A minibinder on the GST N-terminal domain of LUC7

The starting design is a three-helix minibinder of 77 residues that lays its first and third helices against the GST N-terminal domain of LUC7, a glutathione S-transferase-like protein from Fusarium sp. All structures and effects on binding are computed rather than measured, and may be mistaken.

Target sequence: PFGRLYSFMPNGRVFKILAAATLNGLEIEITPYQHMVDNKTPEFRAKFPAGKVPAFEGADGLLLPESDAIAQYLAQSGPYSE

Starting design: SRMLILFLANLVQAIFDPPAAYHGKRAAKKSGLPTDGDPEDIFFALSEKNRERITRINMPLFRKVLRQAIRIHRALN

Backbone model:
Amino acid sequence: PFGRLYSFMPNGRVFKILAAATLNGLEIEITPYQHMVDNKTPEFRAKFPAGKVPAFEGADGLLLPESDAIAQYLAQSGPYSE
Amino acid sequence: SRMLILFLANLVQAIFDPPAAYHGKRAAKKSGLPTDGDPEDIFFALSEKNRERITRINMPLFRKVLRQAIRIHRALN
């Protein structure tokens, strides 16, 4: 996959993220995430210091918080991103 | 293009989870679109300009986007 999305489901903040990925044909994996448990782990906080979701981890190691930033990144990552 | 994809992604977000400022004090009112229907119901309720934009990008992919969004929206409501 192109990357991994950390989020609980359902989550109203993910509509634009999933739309951007799908419209560009980018496969992303939604990682199961238990709110108020998984955001407190040292592993999660090392990657995402704000401790919030949605959060994105690319296959290349890119770490992006903030739903708007994730959607913009996914929109620019497809073959028609000019 | 990135601009068109972002526009459509933001359109999907606005259809299914409109921000309070976008609808003012009527945030509890939905977009007025048939978000509990089939993807085709939503598509044909959009403006002609937005239907043209979607057709130019990839209609099958946008239908998949709408199916995903409908599933999430039902789980939220």

In binder helix 1, Ile5, Leu6 and Ala9 cover a largely nonpolar target patch that includes Ala19, Ala20, Leu23, Ala71 and Ala75. Helix 3 runs from target Leu23 past Phe15 to Pro10. Each mutant is made from, and compared with, the best design so far, called the reference.

Leu6Phe with Asp17Ile gives a predicted loss. In helix 1, Leu6 touches target Ala71, Gln72 and Ala75, whereas phenylalanine misses Ala75, and position 17 trades target Phe15 for Gln-free packing on Gly12. The binder shifts, gaining salt bridges to target Arg13 but losing hydrogen bonds from its own Gln13 to the target backbone, perhaps a poor exchange.

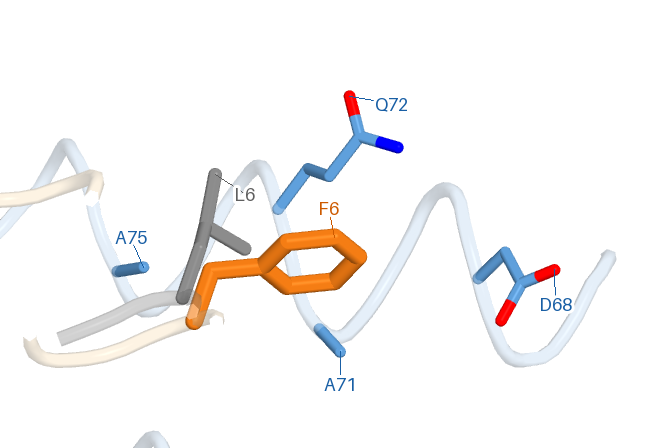
Leu6Phe, with the old side chain gray, the new one orange, and target Asp68, Ala71, Gln72 and Ala75 blue. Here and below, any dashes link polar atoms that lie close in one sampled model; a bond that most other predictions lack is treated as absent in the text.

Lys64His and His73Val, both in helix 3, bring a large predicted loss. Lys64 rests on target Thr22, and His73 only grazes target Phe15. The mutant cannot be placed reliably, and these modest contacts do not explain why.

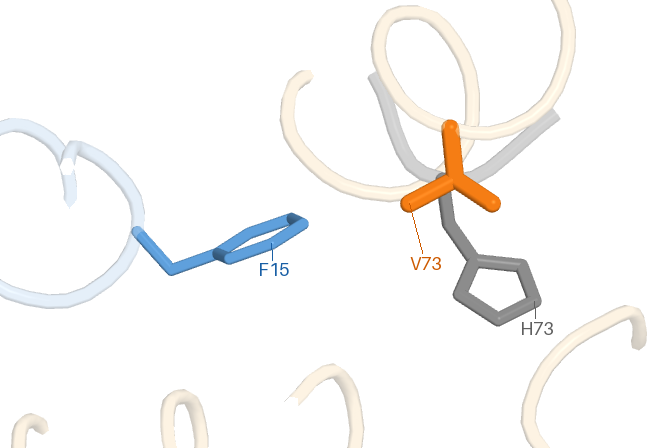
His73Val, overlaid on the reference pose beside target Phe15.

For Val12Leu, Lys64Ser and Leu76Phe, the predicted loss is large. The original residues meet target Ala19, Thr22 and the Pro10/Phe15 pair, respectively. Larger side chains at 12 and 76 may crowd the interface, but there is no dependable mutant pose to show it.

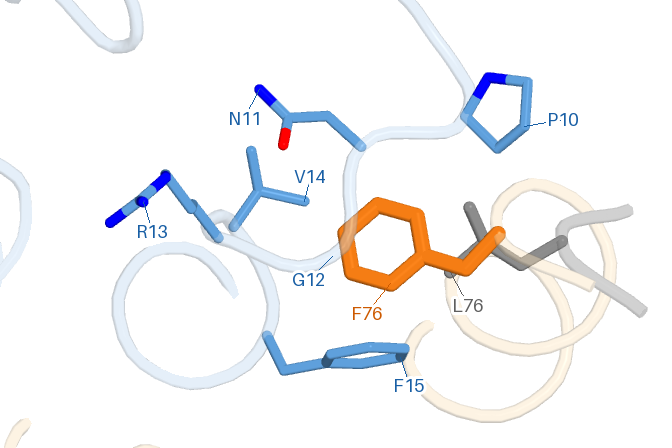
Leu76Phe, overlaid on the reference pose near target Pro10 through Phe15.

Glu52Lys, Thr55Asn and Asn58Gln produce a predicted gain and become part of the reference. These positions, early in helix 3, previously made no persistent target contact. Now Asn55 lies against target Met9 and Pro10, and Gln58 against Pro10, while Lys52 stays free. The binder repositions, bringing Glu40 of helix 2 to target Phe8. Better coverage of this target loop plausibly helps, though no single replacement can be credited.

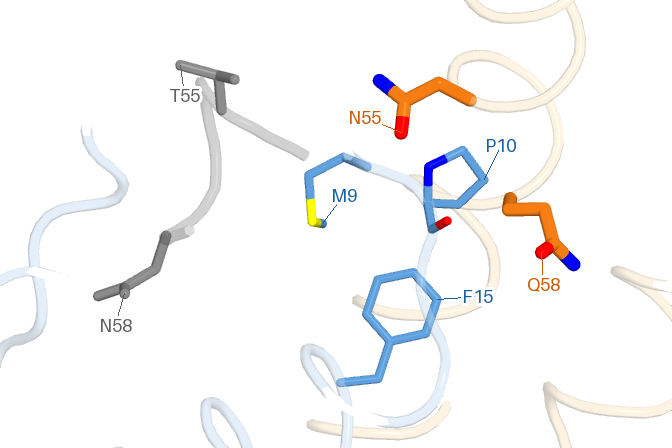
Thr55Asn and Asn58Gln near target Met9, Pro10 and Phe15, with the earlier binder overlaid on the mutant pose.

Combining Ala9Gly with Gln58Arg causes a large predicted loss. Ala9 fits against target Lys16 and Ala20, whereas glycine scarcely reaches the surface. Arg58 keeps its contact with target Pro10 and adds a hydrogen bond to that backbone. Removing the alanine methyl, which both fills space and favors a helix, seems the likelier cost.

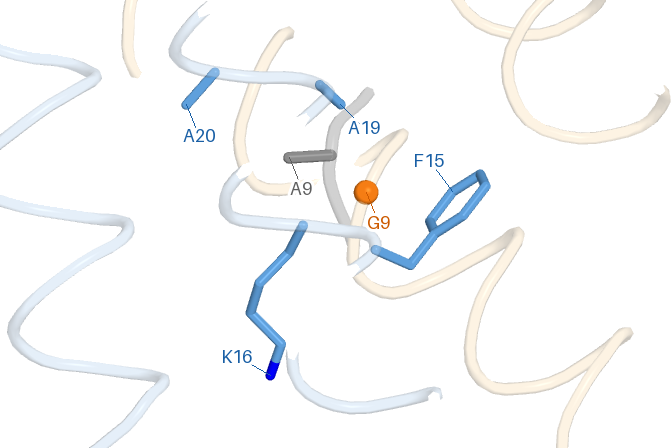
Ala9Gly beside target Phe15, Lys16, Ala19 and Ala20.

The mutant carrying Asn10Glu, Phe44Met and Ala69Tyr shows a large predicted loss. In the reference, Asn10 hydrogen-bonds to target Lys16, Phe44 of helix 2 meets target Phe8 and His35, and Ala69 brushes target Leu23. No clear binding position emerges, so lost aromatic packing and added bulk both remain possible causes.

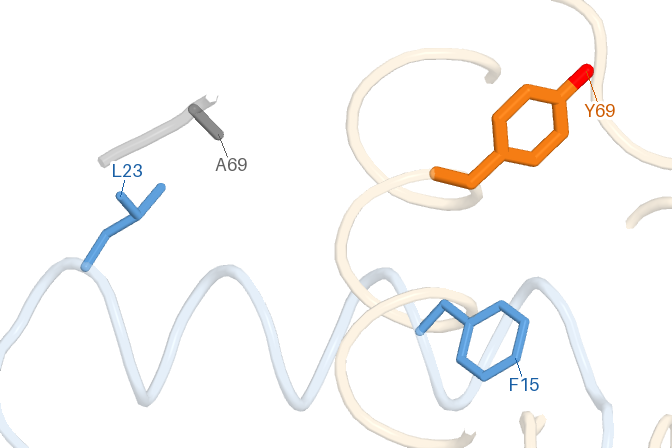
Ala69Tyr, overlaid on the reference pose near target Phe15 and Leu23.

With Ala9Leu and Gln13Arg in helix 1, a large loss is predicted. Both original residues touch target Lys16, and the mutant's placement is uncertain. Leucine may overfill the alanine's space, while arginine would bring positive charge toward the lysine. Together with the glycine mutant, this suggests a narrow size preference at position 9, although neither tests it alone.

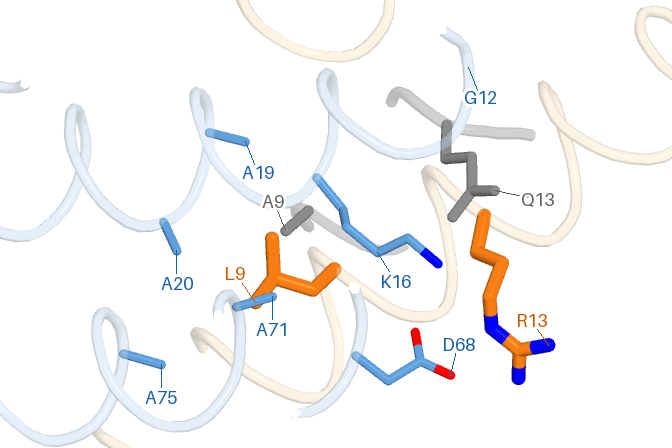
Ala9Leu and Gln13Arg with target Gly12, Lys16, Ala19 and Ala20.

Ala20Phe and Gln68Glu yield a large predicted gain, and both are carried forward. Binder Ala20, in helix 1, has no lasting contact, but phenylalanine reaches target Phe8 and Pro10. Position 68 is off the interface before and after, and target Lys16 switches its hydrogen bond from binder Asn10 to Gln13. Aromatic rings pack well against proline and one another, making the new ring a plausible, though not isolated, explanation.

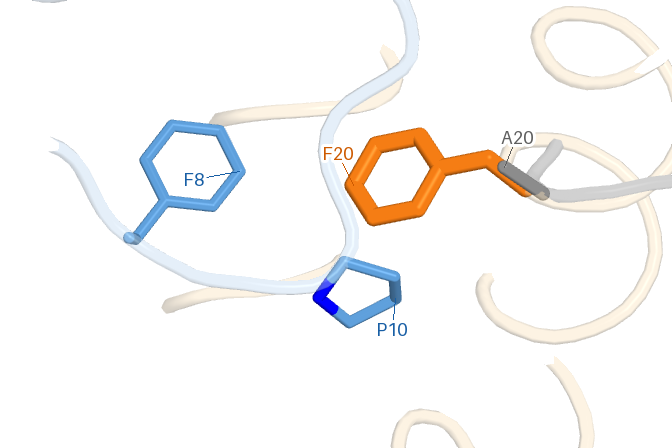
Ala20Phe beside target Phe8 and Pro10.

Phe20Ile, Lys30Arg and Asn55Thr leave predicted binding about level, so the reference stands. Isoleucine gives up target Phe8 but keeps Pro10 and adds Asn11 and Phe15. Thr55 exchanges the asparagine's packing for a hydrogen bond to the backbone of target Met9, and position 30 remains out of contact. The new contacts may offset those lost.

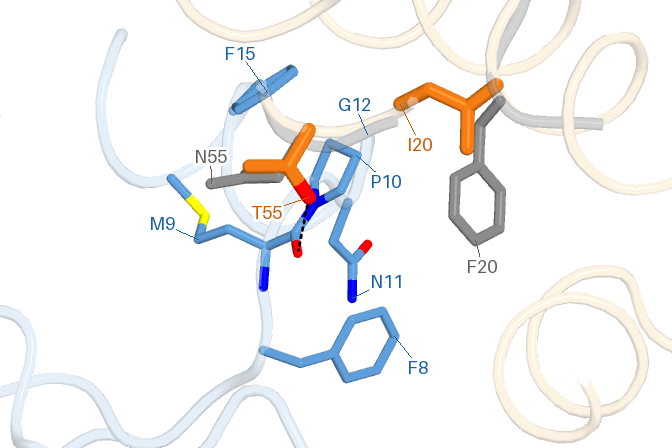
Phe20Ile and Asn55Thr near target Phe8, Met9, Pro10, Asn11 and Phe15.

Met3Glu, Phe16Ala and His23Tyr, all in helix 1, lead to a predicted loss. Only position 16 touches the target consistently, at Phe15. Alanine still reaches that ring but presumably buries less of it, and binder Val12 also loses contact with it.

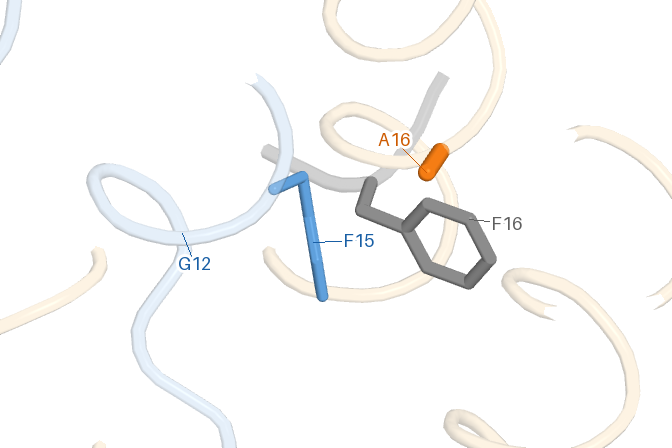
Phe16Ala beside target Gly12 and Phe15.

From Glu40Arg and Arg74Lys comes a predicted loss. Glu40 in helix 2 forms a salt bridge with target Arg13 and leans on target Phe8. Arginine preserves the packing but sets two positive charges close together. Since position 74 is off the interface, this reversal is the probable cause.

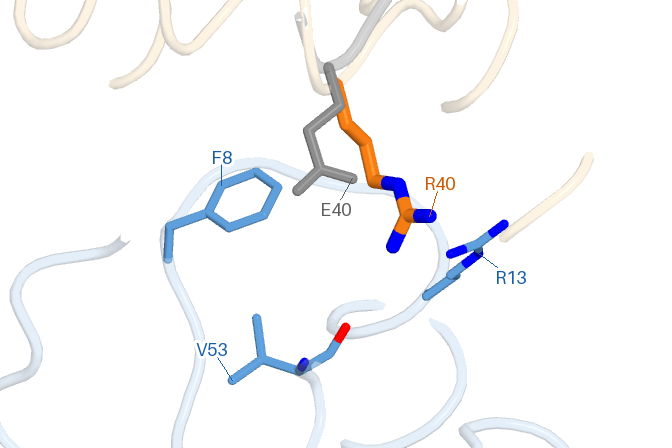
Glu40Arg with target Phe8, Arg13 and Val53.

In helix 3, Phe62Val and Ile70Trp incur a large predicted loss. Phe62 spans target Phe15 and Leu18, while valine reaches only Phe15. Tryptophan retains the isoleucine's contacts with target Thr22 and Leu23, yet binder Ile54, Gln58 and Leu66 all lose packing. Shrinking one side chain while enlarging another may unseat the helix.

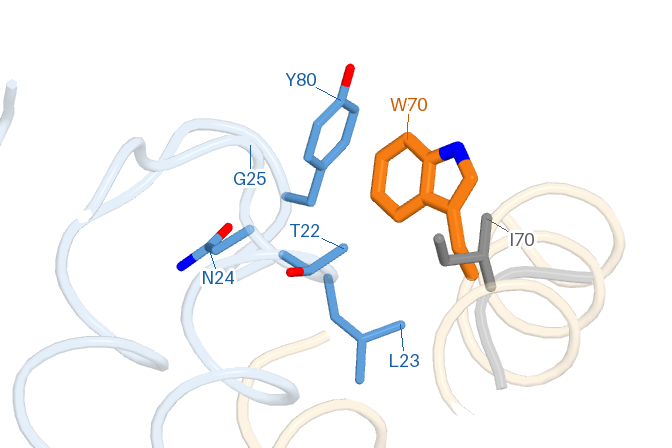
Ile70Trp near target Thr22, Leu23, Asn24 and Tyr80.

Arg2Leu, Phe16Arg and Ile70Leu together give a large predicted loss. Leu2 still meets target Ala75 and Gln76, but its backbone hydrogen bond to target Ser81 disappears. Arg16 stays on target Phe15 and bonds to the Gly12 backbone, and Leu70 keeps the isoleucine's partners. Binder Ile5, Leu6 and Ala9 each lose a contact, suggesting that helix 1 sits less well despite some new interactions.

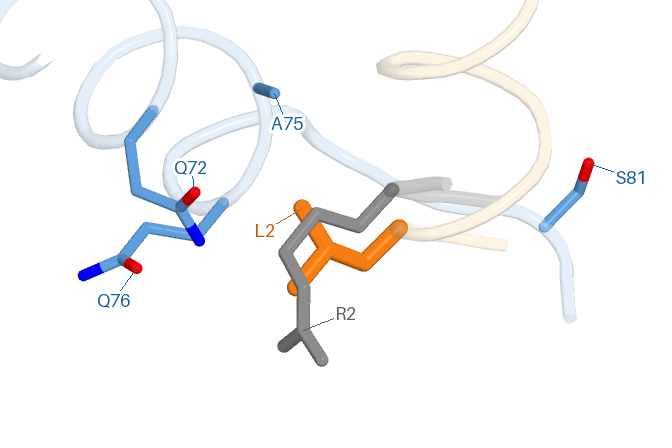
Arg2Leu beside target Gln72, Ala75, Gln76 and Ser81.

With Gln13Glu and His73Phe, the prediction is essentially unchanged, and neither is kept. Glu13 turns a hydrogen bond with target Lys16 into a salt bridge but also lies near target Asp68, so attraction and repulsion may cancel. Either ring at position 73 contacts target Leu23 and Tyr80.

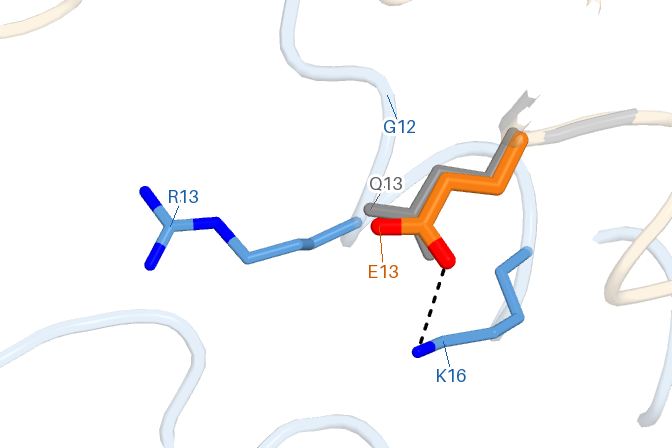
Gln13Glu with target Gly12, Arg13 and Lys16.

Ile5Phe paired with Phe20Val results in a large predicted loss. Ile5 nestles among target Ala20, Leu23, Asn24, Ala75 and Tyr80. Phenylalanine loses Tyr80, and the backbone hydrogen bonds of binder Ser1 and Arg2 vanish, perhaps because the ring displaces the chain end. Val20 holds target Pro10 but loses Phe8, without the alternative contacts that isoleucine finds.

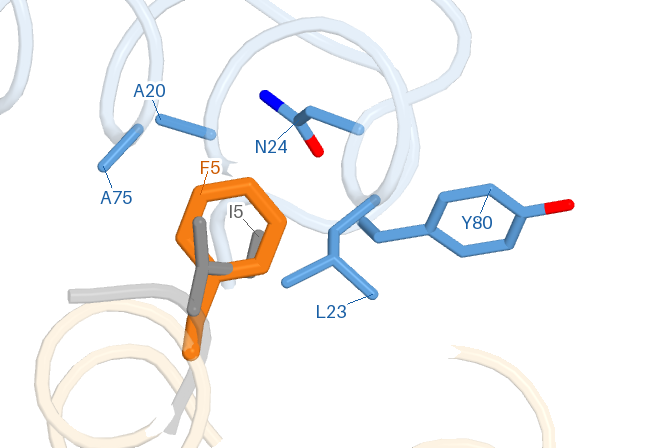
Ile5Phe among target Ala20, Leu23, Asn24, Ala75 and Tyr80.

Phe20Ile and Asn55Met make no appreciable predicted difference, leaving the reference in place. Isoleucine again touches target Pro10, Asn11 and Phe15, and methionine covers target Met9 and Pro10 as asparagine does. An aromatic ring therefore appears dispensable at position 20.

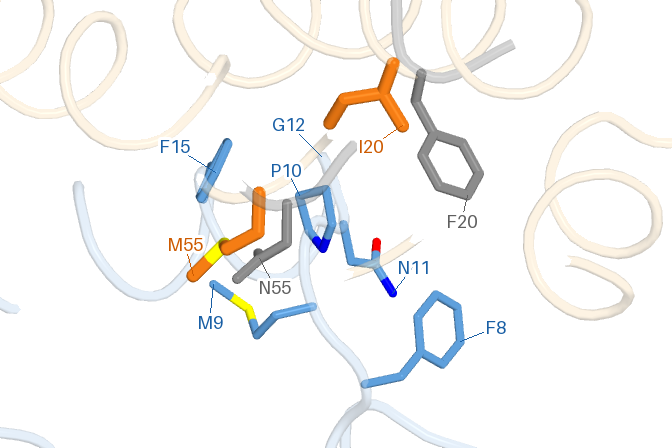
Phe20Ile and Asn55Met near target Phe8, Met9, Pro10, Asn11 and Phe15.

Met3Glu with Pro19Leu delivers a predicted gain, and both are retained. Neither position holds a target contact before or after, so contacts do not explain the result. Removing a proline may steady helix 1, but this is conjecture, and Met3Glu is never tested alone.

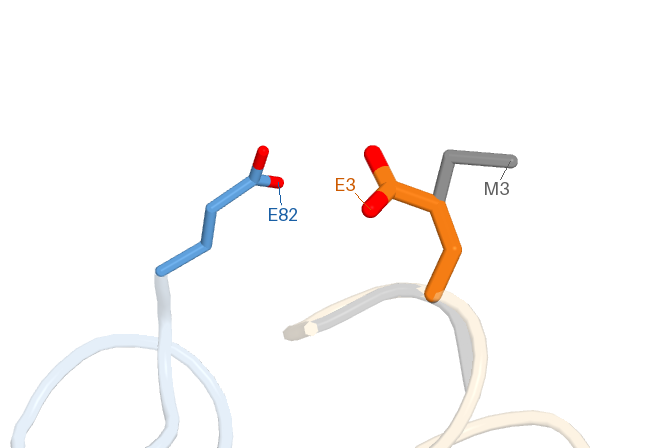
Met3Glu with target Glu82.

The best design overall carries Met3Glu, Pro19Leu, Ala20Phe, Glu52Lys, Thr55Asn, Asn58Gln and Gln68Glu. It shows a large predicted gain over the start, with a confidently modelled interface.

Final design: SRELILFLANLVQAIFDPLFAYHGKRAAKKSGLPTDGDPEDIFFALSEKNRKRINRIQMPLFRKVLREAIRIHRALN

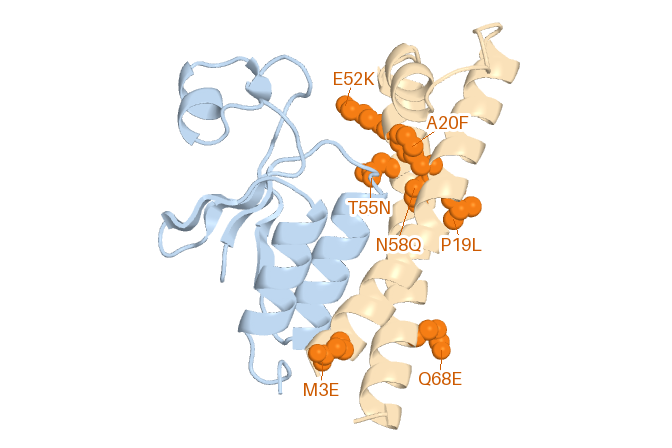
The final complex, with the target pale blue, the binder pale orange and side chains that differ from the start as orange spheres.

The predictions favor a binder that covers both the target's nonpolar helical face and its loop from Phe8 to Pro10, although preferences at single positions are inferred from combined replacements. On the helical face, they favor aliphatic binder residues at 5 and 6, alanine at 9, and phenylalanines at 16 and 62 against target Phe15, with binder Ile70 on target Thr22 and Leu23. At the loop, they favor phenylalanine or isoleucine at binder position 20, supported by Phe44 and by side chains at 55 and 58 that reach the loop. The preferred polar contacts are an acid at 40 facing target Arg13, a hydrogen-bonding partner at 13 for target Lys16, and backbone pairing of the binder's first two residues with target Tyr80 and Ser81. The predictions argue against positive charge near target Arg13 or Lys16, extra bulk at binder positions 5, 9 and 70, and smaller side chains at 9, 16 and 62.